# Mutations in a minibinder against a probable chorismate pyruvate-lyase

Target, a probable chorismate pyruvate-lyase from Gammaproteobacteria: MNFEHYRQLLARPDWQHSGHSAAPHIQQWLEHQGSLTRKLQQICQTLSVEVIEQDWQEKLPSKSTALCDLSNNPTAKIWRREVVLKGDGQAWIFAQTELPQHTVENAAQYVLQLGNEPIGLWLFKQPMQRTTLFWRQDPITGLYARNSSFELKGYPLQIKELFLPYFSFPS

Starting binder, 70 residues: PDEEAVRKLSDLLIRLVKSGDPSEAEIADFIRQRKALGLTAQEFFQYFRKFNPGDTEEYVDTFMEMLLAQ

Co-folded model of the target and the binder:
């Protein structure tokens, strides 16, 4: 599995211009407002997490997300955690979570110690609000991805999720 | 969907993977055929797994890398 290509799929900037037409059962998954992790648990015996990479990232001027548009703080750090969610050992979701340093320090210190725990189970027990939800289909691979922005105690974070080829979007 | 047509498309995927370097036109033709059958990528891979139960992940991973290398 080539995670660099999956990172590139999630890094494309034009989320706001897509996500209009999918089969209803797929759209229900993509637009689910609750914990995706909990919804995945309902369709397998064991949901597990493989941590691919987690580390502090320096913001680069050419890498812009809603969280990384910190024009007043060019040295701001972003905590990036990348995992694969596996249903019964099958790779279903490549998930990328990004938290600005201020979010980690003021609202989300636990994420530094998550280990193999799914962040979605912890996050949805916190005083959080999803502020945006976009989804799109890559025209080449046909894979679906979604991009959620959240506020946790007023501090922003972002989760991008790529639905891997092995995920069937069950009804 | 027409399972015989889906099986033929599964065989095409195997041929593209085994060729090692399919052209952009060959990849576009595969994508066009999948869409013509009304299948998402994930729906197609469920059929591919049914037809090729021992080798699914290796072929799917290799094919995804070919698609993303464009």

The binder meets the target mainly through its third and fourth helices. Binder Gln42, Phe45, Gln46, Glu57, Val60 and Asp61 engage the target segment from Phe163 to Phe169, which is mostly loop. Binder Met64, Leu67 and Leu68 cover a neighboring, largely nonpolar patch that includes target His5, Tyr6, Leu9, Thr141 and Leu143.

All structures and binding outcomes here are predictions, with no experimental measurements behind them. Each step mutates the template, meaning the best binder so far, and is compared with it.

1. Serine goes in place of Gln46, which rests against target Ser168, and tyrosine in place of Glu57, which lies against target Tyr166. Edited this way, the binder is predicted to bind far less strongly, and the template stays. No reliable complex emerges, so the loss cannot be traced to either mutation.

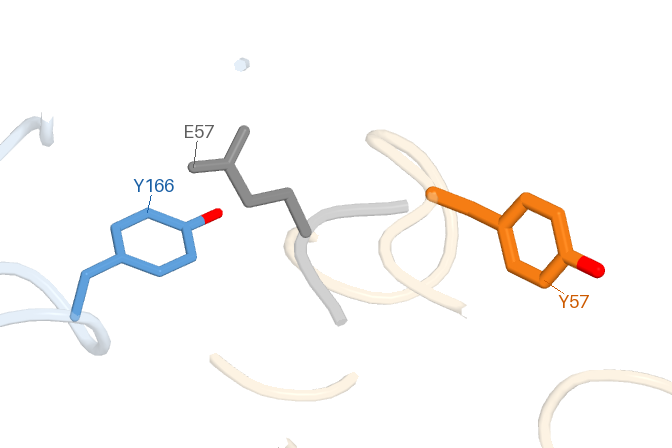
Tyrosine in place of Glu57 near target Tyr166, overlaid on the template's pose, with the old side chain gray, the new one orange and target residues blue. Each close-up shows one of several predicted models, with close polar atoms joined by dashes; the text follows the consensus of the predictions, so the two can differ.

2. Asparagine goes in place of Arg34, a second-helix residue that grazes target Thr141 and Gly142. The binder is expected to bind about as tightly, and the template is unchanged. Asn34 makes no lasting target contact, and contacts elsewhere are both gained and lost. The arginine probably contributes little.

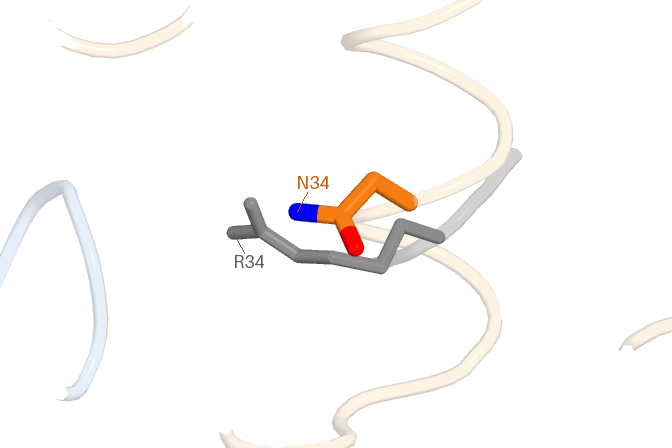
Asparagine in place of Arg34, with the old binder overlaid on the new pose and no target residue near enough to draw.

3. Lysine goes in place of Arg49, which brushes target Gln90 and Tyr166, and phenylalanine in place of Leu68, which sits against target His5, Tyr6, Leu9 and Thr141. Predicted binding goes up, and both mutations enter the template. Phe68 keeps the same partners, Lys49 skims target Gln90, and binder Gln46 gains a hydrogen bond to the backbone of target Tyr166. The larger ring may fill the patch better, though neither mutation is tested alone.

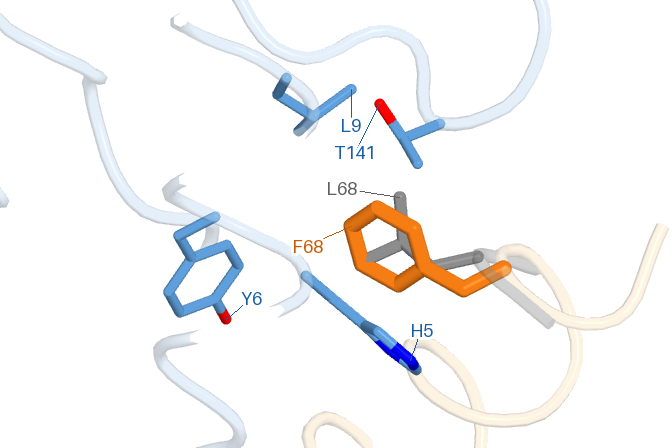
Phenylalanine in place of Leu68, with target His5, Tyr6, Leu9 and Thr141.

4. Aspartate goes in place of Glu43, methionine in place of Gln46 and isoleucine in place of Glu57. Glu43 grazes target His25, while the other two engage target Tyr166. Our model suggests that these mutations greatly hinder recognition of the target, and they are dropped. The binder cannot be placed reliably. One possible cause is that methionine cannot reproduce the glutamine's hydrogen bond.

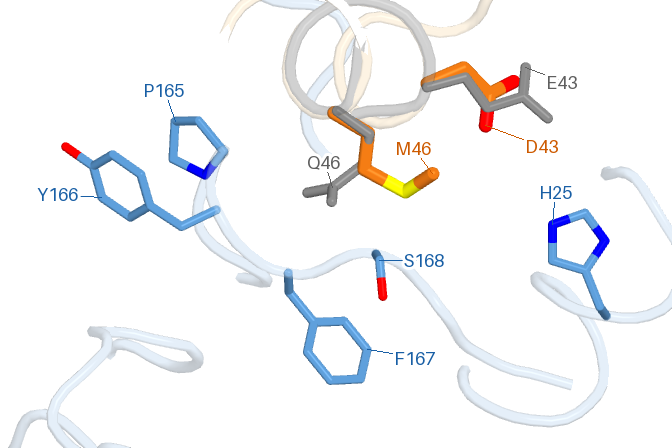
Methionine in place of Gln46 and aspartate in place of Glu43, overlaid on the template's pose, with target His25 and Pro165 to Ser168.

5. Threonine goes in place of Gln46, which bonds to the backbone of target Tyr166, and isoleucine in place of Leu67, which contacts target Thr141. Predicted binding weakens, and the template stays. Ile67 keeps its contact, but Thr46 loses the bond and only brushes target Ser168. Threonine is probably too short, and a new hydrogen bond from binder Lys49 to target Gln90 apparently does not compensate.

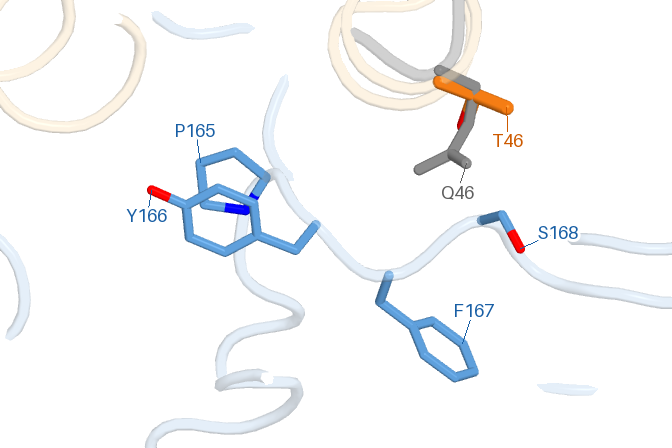
Threonine in place of Gln46, with target Pro165 to Ser168.

6. Tyrosine goes in place of Met64, valine in place of Leu67 and glutamine in place of Phe68, all fourth-helix residues covering the patch around target Thr141. The prediction: a far worse binder, which is not kept. Its placement is uncertain. Adding polar groups and shortening residue 67 plausibly spoils the nonpolar fit.

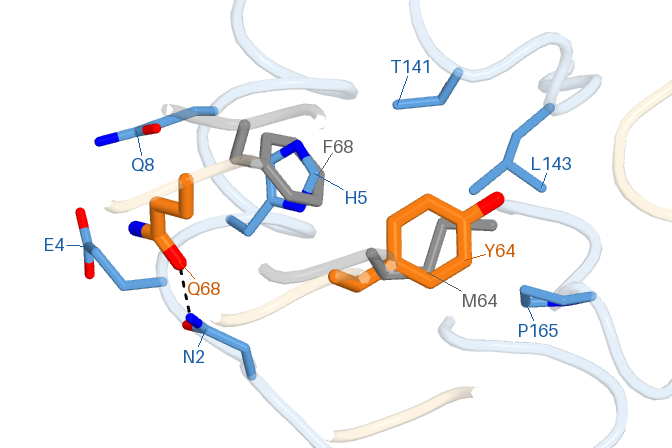
Tyrosine in place of Met64 and glutamine in place of Phe68, with target residues including His5, Thr141, Leu143 and Pro165.

7. Leucine goes in place of Gln42, histidine in place of Glu43 and asparagine in place of Lys49. Gln42 hydrogen-bonds to the backbone of target Phe163, while the others graze target His25 and Gln90, respectively. If so edited, the binder is predicted to bind much less strongly, and the template stands. No dependable pose results, perhaps because leucine's side chain cannot bond to the target backbone.

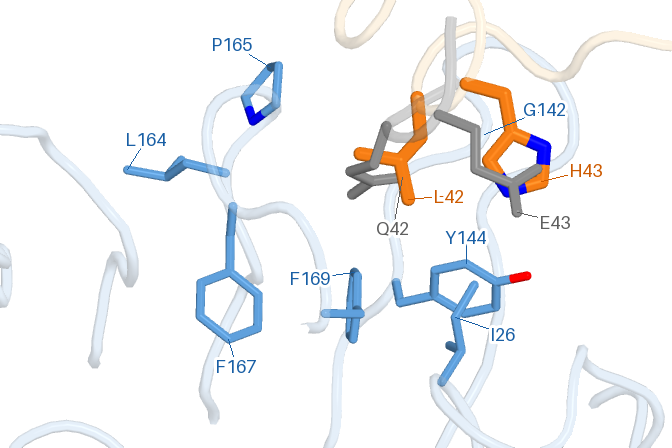
Leucine in place of Gln42 and histidine in place of Glu43, with target residues including Ile26, Leu164, Pro165 and Phe169.

8. Asparagine goes in place of Glu57, beside target Tyr166, with leucine in place of Met64 and tyrosine in place of Phe68 on the nonpolar patch. The binder is expected to bind far less tightly and is set aside. Its contacts are unresolved. A branched residue at 64 or a hydroxyl at 68 may fit poorly, but the effects cannot be separated.

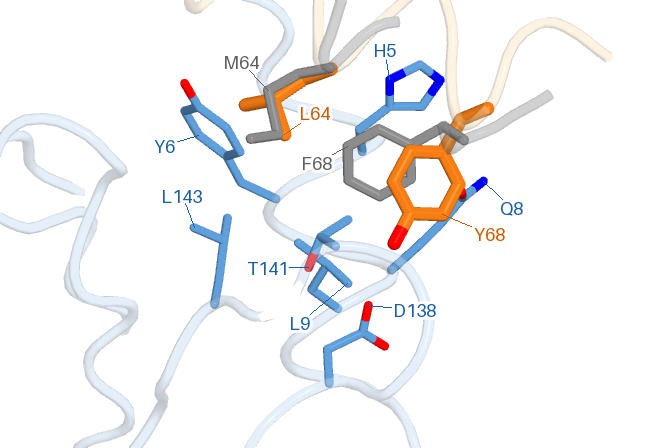
Tyrosine in place of Phe68 and leucine in place of Met64, with target residues including His5, Tyr6, Leu9 and Leu143.

9. Asparagine goes in place of Gln42, which bonds to the backbone of target Phe163 and lies against target Pro165 and Phe169. Computed binding goes up, and Asn42 joins the template. It hydrogen-bonds to the backbones of target Leu164 and Phe167 while staying against Phe169. Target Tyr166 gains contact with binder Phe45 and a bond to the backbone of binder Glu57, but loses its bond to binder Asp61. An amide on a side chain one carbon shorter seems to match this loop better.

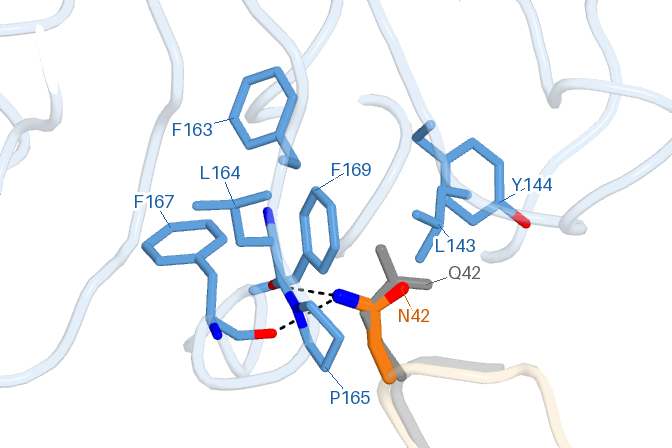
Asparagine in place of Gln42, with target residues including Phe163, Leu164, Phe167 and Phe169.

10. Tyrosine goes in place of Arg34, which skims target Thr141, and threonine in place of Lys49, which now bonds to target Gln90 and leans on target Tyr166. Our model suggests that the pair hinders recognition, so neither is kept. Tyr34 bonds to the backbone of target Thr141, but Thr49 has no stable partner, and other contacts with target Pro165 and Tyr166 disappear. Losing lysine's reach probably outweighs the new bond.

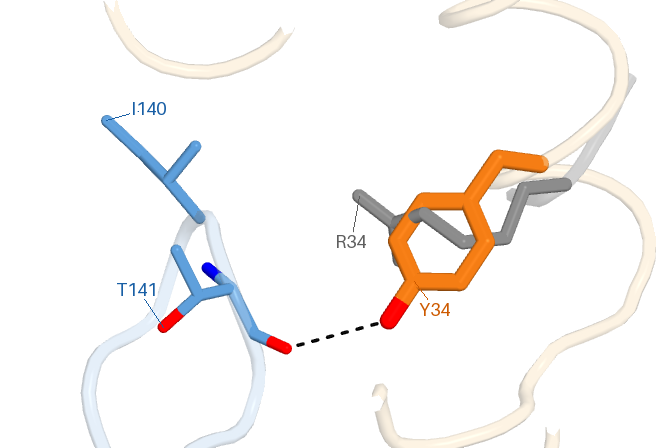
Tyrosine in place of Arg34 near target Ile140 and Thr141, with the old binder overlaid on the new pose.

11. Serine goes in place of both Phe45, which presses against target Pro165 and Tyr166, and Glu65, which brushes target Asn2 and His5. Modelled binding weakens sharply, and the template stays. No trustworthy complex is found. Removing the aromatic ring is the likelier cause, since Glu65 is peripheral.

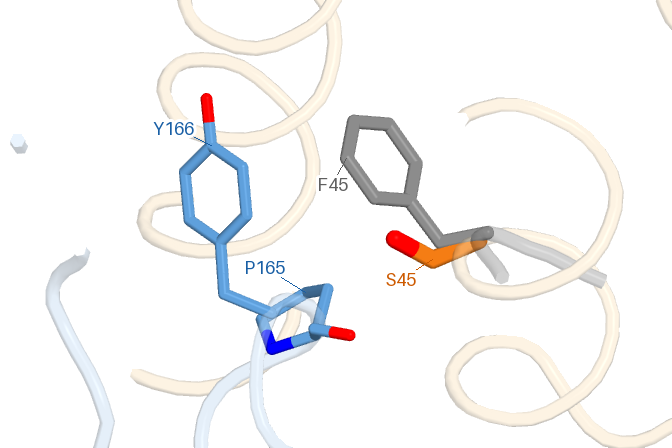
Serine in place of Phe45, overlaid on the template's pose, with target Pro165 and Tyr166.

12. Phenylalanine goes in place of Leu67, which rests on target Thr141 and Leu143. The predicted result: a much worse binder, and leucine stays. This mutation alone leaves the binder without a reliable pose, suggesting that the space cannot accommodate a rigid ring.

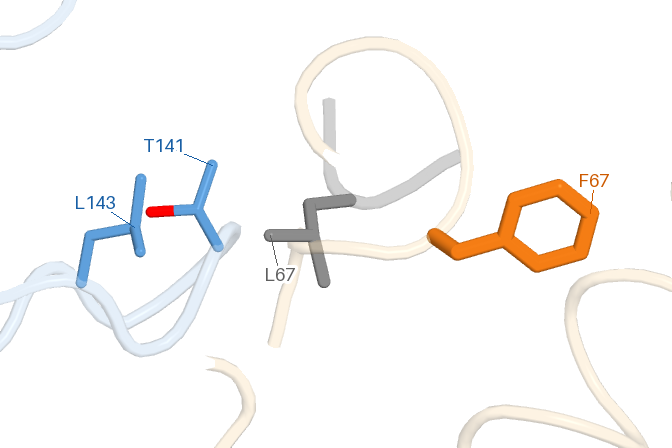
Phenylalanine in place of Leu67, overlaid on the template's pose, with target Thr141 and Leu143.

13. Phenylalanine goes in place of Asn42, methionine in place of Glu43 and arginine in place of Lys49. Asn42 bonds to target Leu164 and Phe167, Glu43 grazes target His25, and Lys49 bonds to target Gln90. So edited, the binder is predicted to bind far less strongly and is discarded. Its position is uncertain. As in step 7, losing the amide at 42 is a plausible cause.

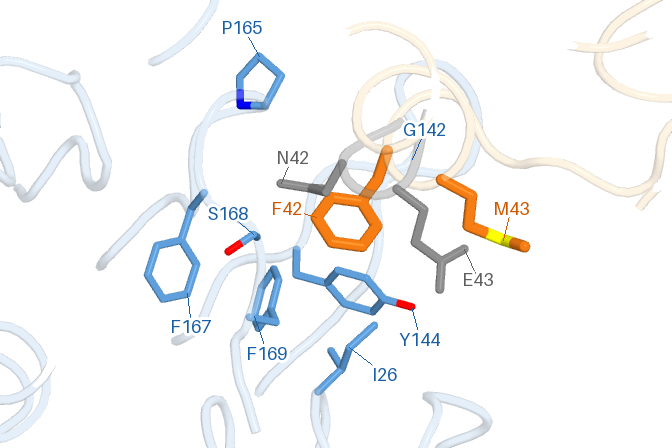
Phenylalanine in place of Asn42 and methionine in place of Glu43, with target residues including Ile26, Pro165, Phe167 and Phe169.

14. Valine goes in place of Glu57, which engages target Tyr166, and tyrosine in place of Phe68, which covers target His5, Tyr6, Leu9 and Thr141. The binder is expected to bind much less tightly, leaving the template unchanged. No contacts can be assigned confidently. Burying a hydroxyl may be costly, and valine may also unsettle the fourth helix.

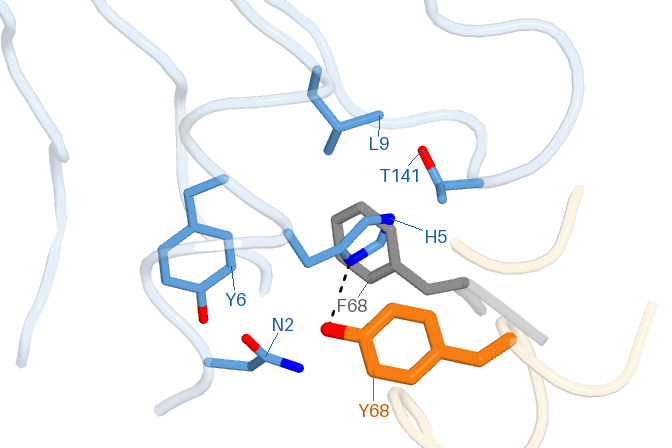
Tyrosine in place of Phe68, with target Asn2, His5, Tyr6, Leu9 and Thr141.

15. Leucine goes in place of Glu57, against target Tyr166, and isoleucine in place of Phe63, against target Pro165. Predicted binding goes down steeply, and neither is retained. No convincing pose remains. Every variant lacking Glu57 has fared badly, which hints that it matters, although each carries other mutations.

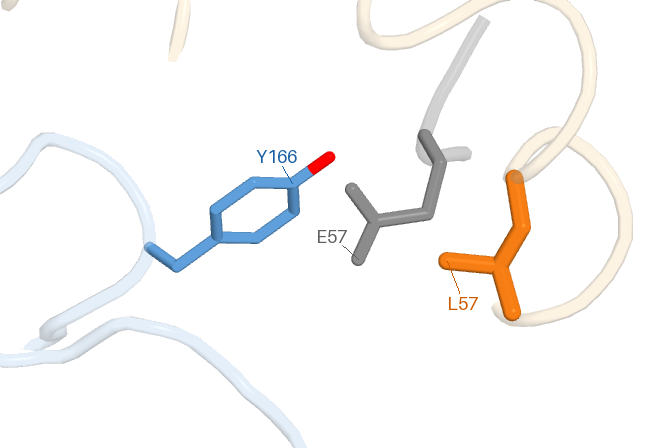
Leucine in place of Glu57, with target Tyr166.

16. Arginine goes in place of Glu43, which skims target His25, and phenylalanine in place of Leu67, which contacts target Thr141 and Leu143. Our model suggests that this severely hinders recognition, and the template stands. The complex is again unresolved. Step 12 indicates that Phe67 suffices for the loss, and Arg43 offers no rescue.

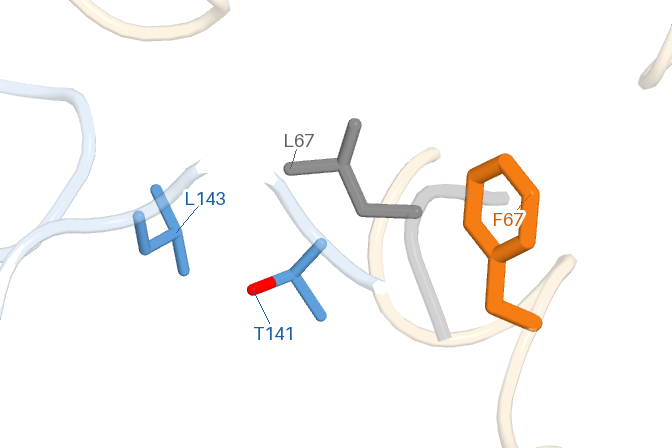
Phenylalanine in place of Leu67 beside target Thr141 and Leu143, overlaid on the template's pose.

17. Leucine goes in place of Phe45, which lies against target Pro165 and Tyr166. Computed binding weakens greatly, and phenylalanine stays. Leu45 only grazes target Pro165, and the binder shifts, with its Asn42 leaving target Leu164, Phe167 and Phe169 for a backbone bond to target Thr141. The broad ring appears to hold the third helix in register, which a smaller nonpolar group cannot.

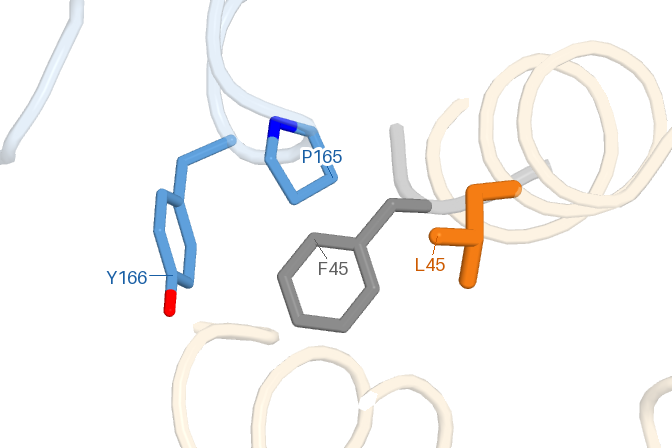
Leucine in place of Phe45, with target Pro165 and Tyr166.

18. Glutamate goes in place of Lys18, asparagine in place of Asp21 and proline in place of Ala41. The first two have no lasting target contact, while Ala41 brushes target Thr141 and Leu143. The prediction: a better binder, which becomes the template. Pro41 settles against target Gly142 and Leu143, while Glu18 and Asn21 remain without partners. Proline may add nonpolar contact and stiffen the start of the third helix, though its contribution is not isolated.

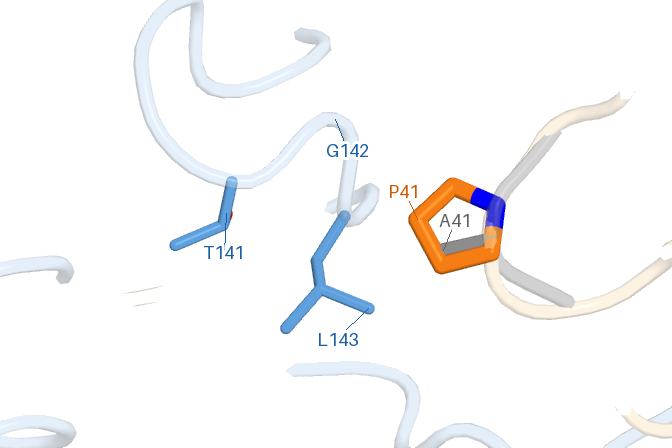
Proline in place of Ala41, with target Thr141, Gly142 and Leu143.

The best design carries Glu18, Asn21, Pro41, Asn42, Lys49 and Phe68 from steps 3, 9 and 18. It is predicted to bind far better than the starting binder, with a confidently modelled interface.

Final binder: PDEEAVRKLSDLLIRLVESGNPSEAEIADFIRQRKALGLTPNEFFQYFKKFNPGDTEEYVDTFMEMLFAQ

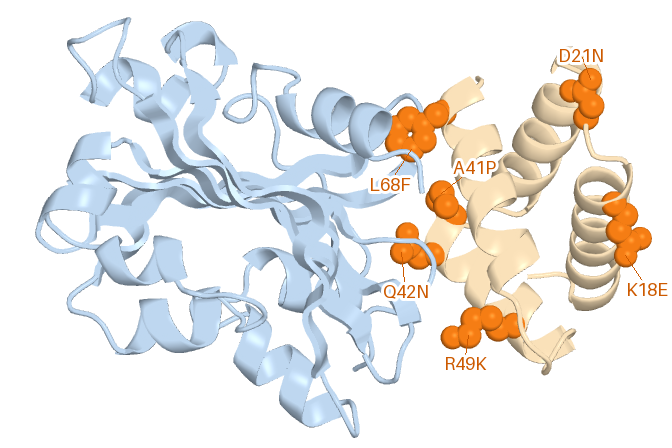
The final complex, with the target pale blue, the binder pale orange and side chains that differ from the start as orange spheres.

The predictions favor a binder that hydrogen-bonds to the backbone of the target's Leu164 to Phe167 loop and surrounds its Pro165 and Tyr166. Single mutations give the clearest support to a short amide at binder position 42 and phenylalanine at 45. Combined mutations suggest keeping the long polar side chains of binder Gln46, Lys49 and Glu57, along with Phe63. On the neighboring patch, the predictions favor closely fitted nonpolar binder residues: Pro41, Met64, Leu67 and Phe68.

The clearest changes to avoid are a smaller side chain at binder position 45 and phenylalanine at 67. Nonpolar residues at 42, polar groups at 68 and replacements at 46, 57 or 64 also accompany weaker predicted binding, though always alongside other mutations.